A tyrosine at the end of a helix, right beside an arginine, was the most distinctive residue of this site on the Fido domain-containing protein from Deinococcus. The design set against it was a helical minibinder of 80 residues. All structures and outcomes here were computed from models of the interface, and none was measured.

Target: MTVYLTPGQVTALHDRALARYGGTPGLRDPGALASALAQPAMEAFGMQLYPSLPEKGAAYLFFLARNHPFVDGNKRTAYAASAIFLMVNGAGLSGPDDAVFTLVLDTAQGKHPDPRAVADALRPLVTLP

Starting binder: MTEEEAEIISKAIDKALDRFKETEFGGIRFTEEELAGMTPEEKRRLDRRFMQRIVIEVLLEIARENPELFYRLLDKLLRR

Predicted complex (target, then binder):
């Protein structure tokens, strides 16, 4: 069974990111947050849209960065949520230290058109158990 | 992983995030502008410390609740 992050947990991650990095607090769009957090476990026709841990991590990253649910700190929250999700499910992050951060920036800027593109970029950085 | 084990991990995340506020990392703030002025290496170092601390706190809460699950998760993270 996969451990998913709850809206409360992601909000807490966001609050910690603001405490560390500054910015204006606040949840700009509660629906955008709920929508983003529903994605990693999403099923269609009885099949998972994001069946592997890298794909689920990519869904967190993509939808939090692109849905922009908070006033500030969306990029850091997307990074933290994806990384913590992977780690608590036993998957490691490896590769150059700034690679995941660059992926978050590129995603927020629209350089990756969909969560699959993000997953393709993320997969080499993930060490599976 | 069982449903019971997943619940233990989820609760450990909650506890770790509650306690993180009181850690040495909770008082340091940087604006996005200040982050843009940091080298990529500096940003990586800060992000790594933040992530490592959260994971350690989660692991410690799991160890308290279910030591067997703690050792299994630790083994996966160390890539044995």
């Amino acid at each position: 069974m996969t451990v998913y992050l709850t809206p409360g947990q992601v909000t807490a991650l966001h609050d910690r990111a603001l405490a560390r990095y500054g910015g204006t607090p606040g949840l700009r769009d509660p629906g955008a947050l709920a929508s983003a957090l529903a994605q990693p476990a999403m099923e269609a026709f009885g099949m998972q849209l994001y069946p592997s841990l890298p794909e689920k991590g990519a869904a967190y990253l993509f939808f939090l960065a692109r849905n922009h649910p908070f006033v500030d700190g969306n990029k850091r929250t997307a990074y933290a949520a994806s990384a913590i999700f992977l780690m608590v499910n036993g998957a490691g992050l490896s590769g150059p230290d700034d690679a995941v951060f660059t992926l978050v920036l590129d995603t927020a800027q629209g350089k990756h058109p969909d969560p699959r593109a993000v997953a393709d970029a993320l997969r080499p950085l993930v060490t599976l158990p | 992983m069982t449903e019971e084990e997943a619940e233990i991990i989820s609760k450990a995340i909650d506890k770790a995030l509650d306690r993180f506020k009181e850690t040495e990392f909770g008082g340091i703030r940087f604006t996005e502008e200040e982050l843009a002025g940091m080298t990529p290496e500096e940003k990586r170092r800060l992000d790594r410390r933040f992530m490592q601390r959260i994971v350690i706190e989660v692991l410690l809460e799991i160890a308290r609740e279910n030591p067997e699950l703690f050792y299994r998760l630790l083994d996966k993270l160390l890539r044995r």

## Trial 1: position 14

D to T at position 14, in the binder's first helix, ranked higher and became the incumbent. Both side chains hydrogen-bonded to the target's Q9, so that bond needed no charge. The benefit may have come from elsewhere, as binder F50 and L73 gained packing against target A17 and V88, respectively.

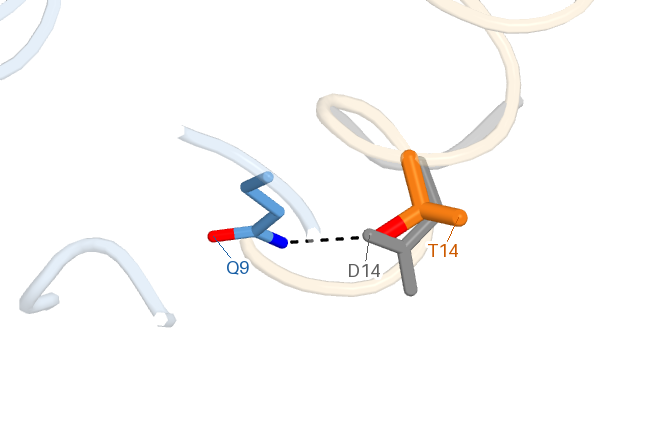
D to T at position 14 near target Q9, with the old side chain gray, the new one orange and target residues blue. These views use one predicted model apiece and draw its polar contacts as dashes; only those that persist from model to model count as bonds in the text.

## Trial 2: position 55

V to S at position 55, in the third helix, was predicted to be advantageous and was carried forward. The smaller, polar serine lay against the target's M87 just as valine had, leaving the gain unexplained.

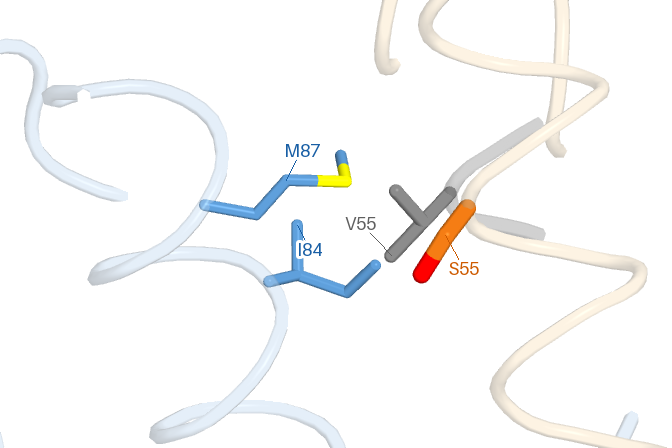
V to S at position 55, with target I84 and M87.

## Trial 3: position 17

L to I at position 17, in the first helix, underperformed badly in silico. Isoleucine kept leucine's packing against target Q9, A12 and L13 and added a backbone hydrogen bond involving target R16. Nothing in those contacts accounted for the drop.

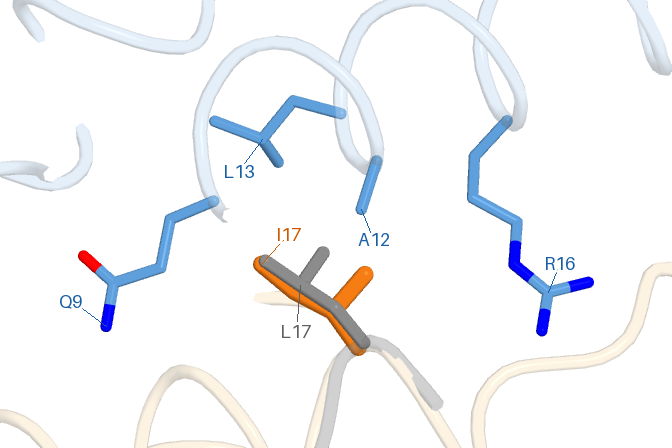
L to I at position 17, with target Q9, A12, L13 and R16.

## Trial 4: positions 25, 44 and 47

F to Q at position 25, R to N at position 44 and D to L at position 47 together ranked far lower. The variant could not be placed reliably on the target. In the incumbent, loop residue F25 had rested on target R20, while in the third helix R44 touched target D98 and F101, and D47 formed a salt bridge with target R76. Losing that bridge was one plausible cause among several.

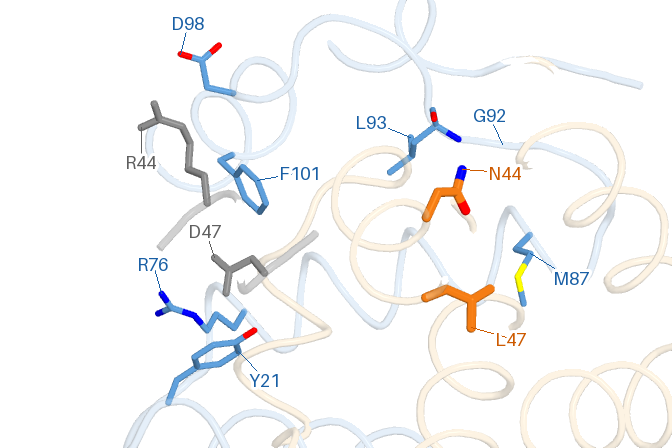
D to L at position 47 and R to N at position 44, overlaid on the earlier pose, with target Y21, R76, D98 and F101.

## Trial 5: positions 24, 47 and 50

E to P at position 24, D to E at position 47 and F to P at position 50 were expected to hurt severely. No dependable binding mode emerged. Loop residue E24 had only grazed target R16, whereas F50 had packed against target R16 and A17. Glutamate kept the charge at 47, but a proline could have disrupted the third helix, so glutamate could not be judged separately.

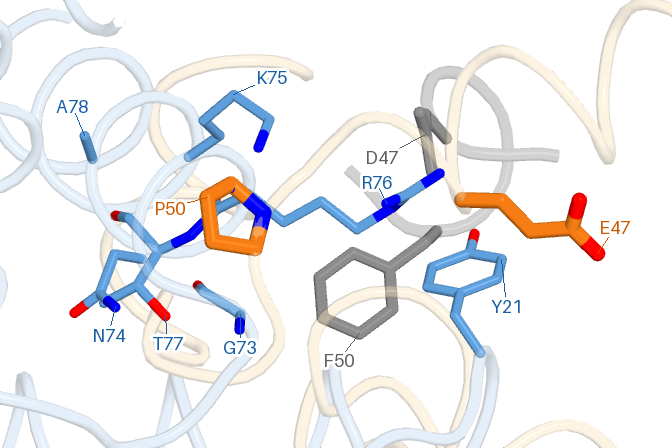
D to E at position 47 and F to P at position 50, overlaid on the earlier pose, with target Y21, K75 and R76.

## Trial 6: positions 48 and 76

R to Y at position 48 and K to D at position 76 were predicted to be tolerated, and the incumbent stayed. Position 48, in the third helix, traded a salt bridge with target D97 for packing on target G95 and P96, which perhaps compensated. Position 76, in the fourth helix, kept target P129 but lost G90.

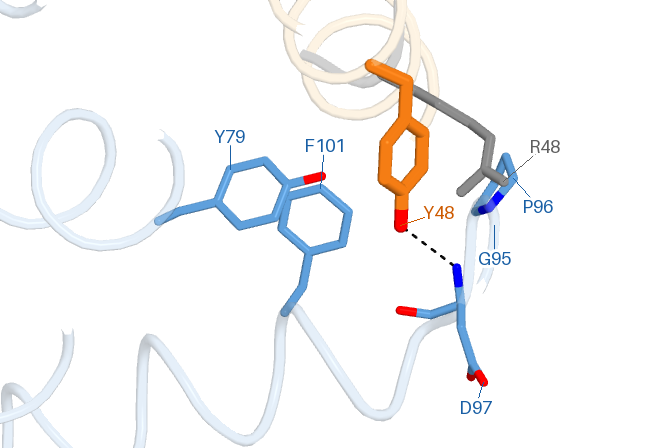
R to Y at position 48, with target G95, P96 and D97.

## Trial 7: position 17

With L to V at position 17, the design was expected to be a weaker binder. The shorter valine still touched target A12 and L13 but no longer reached Q9, suggesting that length mattered here. Binder L35 and D47 also lost interactions with target Y21, and new polar contacts elsewhere evidently did not make up the difference.

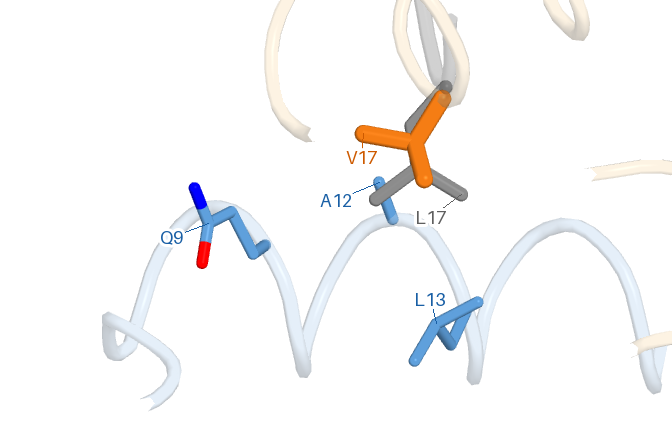
L to V at position 17, with target Q9, A12 and L13.

## Trial 8: position 47

D to F at position 47 was predicted to be highly damaging. Aspartate had sat among target Y21, R76 and F101, pairing with the arginine's charge; with phenylalanine, the binder's placement became uncertain. This lone edit suggested that a bulky, neutral ring could not replace the small acid, despite the aromatic neighbors.

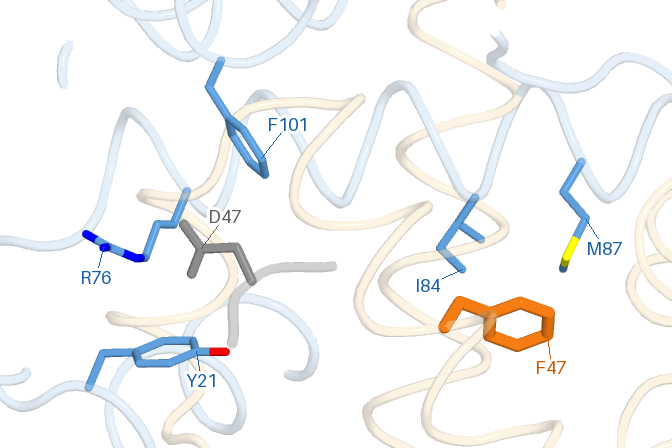
D to F at position 47, overlaid on the earlier pose, with target Y21, R76 and F101.

## Trial 9: positions 17, 46 and 48

L to I at position 17, L to D at position 46 and R to K at position 48 outperformed the incumbent in silico, and all were kept. In the third helix, D46 preserved leucine's contacts with target Y21, added another hydrogen bond to it and formed a salt bridge with target R20. K48 retained the bridge to target D97, and I17 made the same contacts as in trial 3. Since isoleucine alone had fared badly, its effect apparently depended on its companions. D46 was the likeliest contributor, though it was not isolated here.

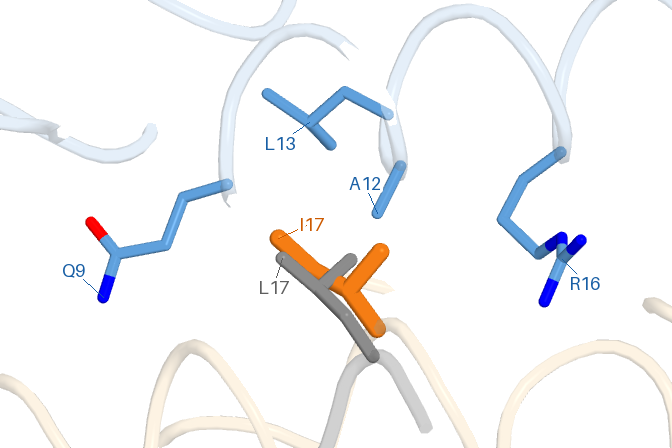
L to I at position 17, with target Q9, A12, L13 and R16.

## Trial 10: positions 17, 29 and 46

I to A at position 17, R to K at position 29 and D to N at position 46 ranked much lower. The binder shifted on the target. Alanine only brushed target A12, lysine in the loop lost arginine's hydrogen bonds to the backbone of target L18 and A19, and neutral asparagine lost the bridge to target R20 and the hydrogen bonds to Y21. Any of these losses could have contributed.

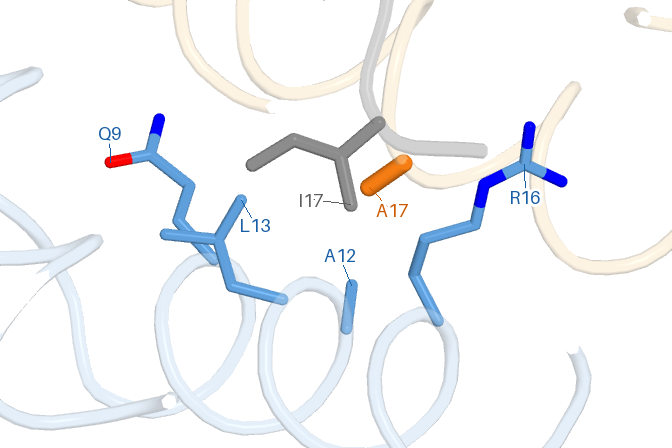
I to A at position 17, with target Q9, A12, L13 and R16.

## Trial 11: positions 9, 51 and 76

Combining I to L at position 9, M to W at position 51 and K to Q at position 76 gave a design expected to be a much weaker binder. In the third helix, tryptophan kept methionine's contacts with target Y79 and A80 and reached L13, A17 and R76 too, possibly crowding the site. Meanwhile L9, in the first helix, lost target V88, and Q76 lost target G90.

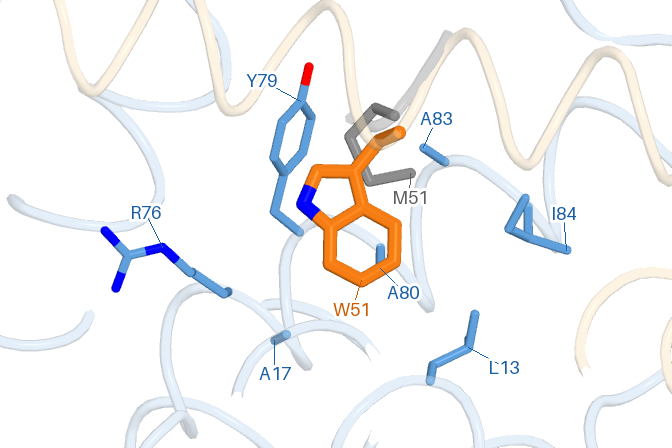
M to W at position 51, with target L13, A17, R76, Y79 and A80.

## Trial 12: position 44

R to A at position 44 ranked about level with the incumbent and was not kept. Arginine had packed on target F101, and alanine touched both F101 and D98, so a long, positive side chain seemed dispensable.

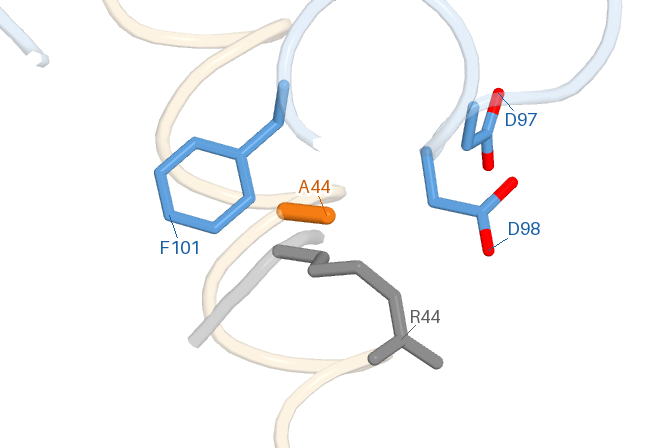
R to A at position 44, with target D97, D98 and F101.

## Trial 13: position 47

D to R at position 47 underperformed by a wide margin in silico. The modelled complex was no longer trustworthy. Aspartate had bridged to target R76, and reversing the charge probably replaced attraction with repulsion while adding bulk.

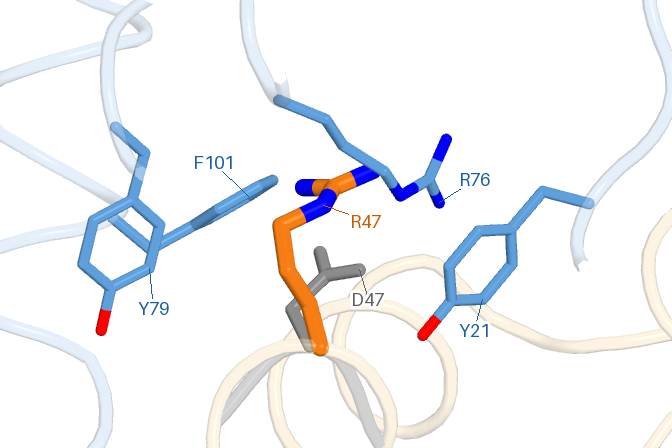
D to R at position 47, overlaid on the earlier pose, with target Y21, R76, Y79 and F101.

## Trial 14: position 30

F to L at position 30, in a loop, was predicted to be neutral, leaving the incumbent in place. Leucine preserved the packing on target R20 and Y21 and the hydrogen bond between the binder's backbone and that of R20. An aromatic ring appeared unnecessary, even though binder R29 lost its hydrogen bonds to the target backbone.

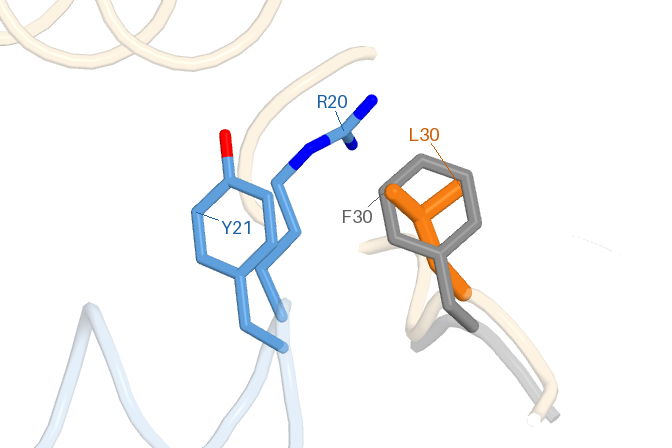
F to L at position 30, with target R20 and Y21.

## Trial 15: position 46

D to R at position 46 was expected to hurt greatly. Arginine still lay against target Y21 but lost the hydrogen bonds to it and the salt bridge with target R20, from which binder F25 also detached. A positive charge beside R20 was the probable problem.

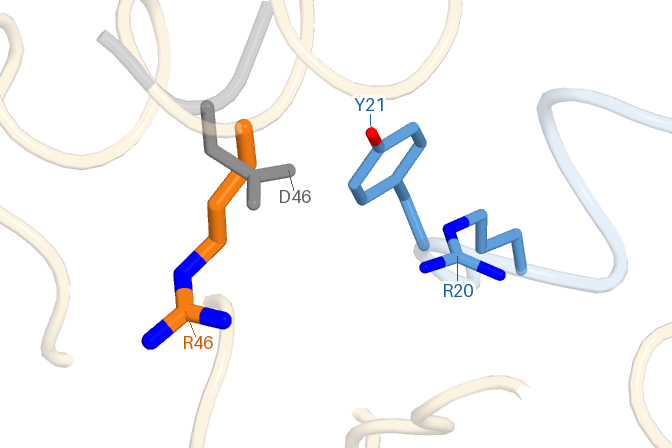
D to R at position 46, with target R20 and Y21.

## Trial 16: positions 27 and 51

G to M at position 27 and M to V at position 51 were expected to help, and this variant became the incumbent. Loop position 27 had no lasting target contact before or after, and valine packed on target Y79 and A80 as methionine had. A compact side chain may have fitted better, but the contacts did not show which edit was responsible.

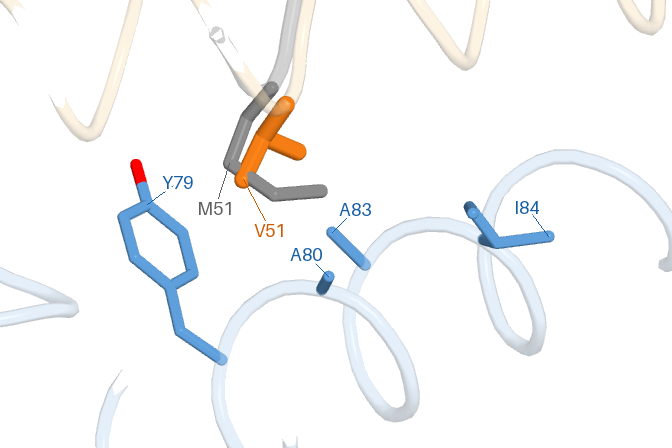
M to V at position 51, with target Y79, A80, A83 and I84.

## Trial 17: positions 6, 13 and 47

A to V at position 6, I to N at position 13 and D to S at position 47 ranked far below the incumbent. The prediction settled on no convincing arrangement. In the first helix, A6 had touched target M1, and I13 had nestled against target L5, Q9, I84 and V88. Polar asparagine probably suited that largely hydrophobic patch poorly, and serine could not supply the salt bridge to target R76.

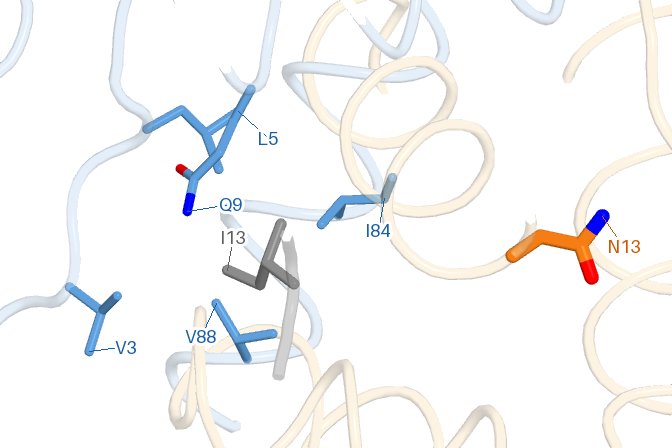
I to N at position 13, overlaid on the earlier pose, with target L5, Q9, I84 and V88.

## Trial 18: positions 46 and 77

D to Y at position 46 and L to K at position 77 were predicted to be very damaging. Tyrosine stayed against target Y21 but gave up the bridge to R20. In the fourth helix, leucine had covered target M87, G90 and A91, whereas lysine made no persistent contact. Both losses plausibly mattered.

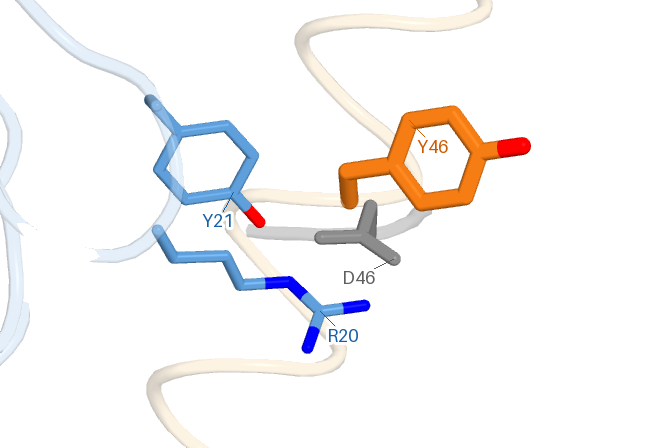
D to Y at position 46, with target R20 and Y21.

## What the predictions favor

The best design came from trial 16 and ranked far higher than the start, with a confidently predicted interface. It carried the edits from trials 1, 2, 9 and 16.

Final binder: MTEEEAEIISKAITKAIDRFKETEFGMIRFTEEELAGMTPEEKRRDDKRFVQRISIEVLLEIARENPELFYRLLDKLLRR

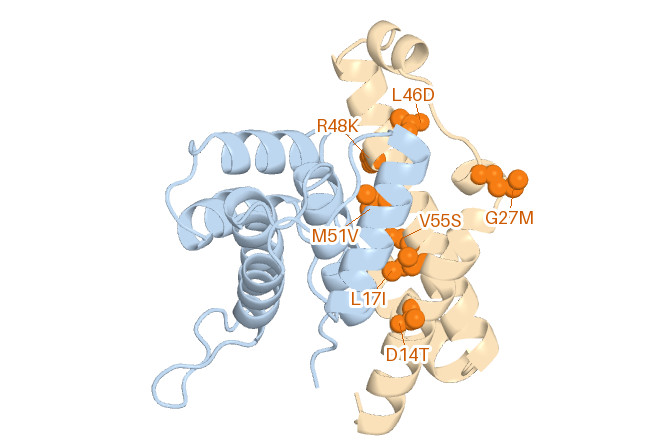
The final complex, with the target pale blue, the binder pale orange and side chains that differ from the start as orange spheres.

The predictions favored aspartates at binder positions 46 and 47, the first facing target R20 and Y21 and the second facing target R76. Arginine at either position, or phenylalanine at 47, was enough alone for a large predicted loss.

They also favored a sizeable aliphatic residue at binder position 17, spanning target Q9, A12 and L13, with the choice of leucine or isoleucine depending on context. Evidence from combined edits supported hydrophobic residues at 13, against target L5, I84 and V88, and at 77, against target M87, along with valine over tryptophan at 51. Threonine suited position 14 and serine suited 55, while 30, 44 and 48 accepted some variation. The things to avoid were positive charge beside target R20 and R76, short side chains at binder position 17 and, more tentatively, polar replacements at 13 and 77.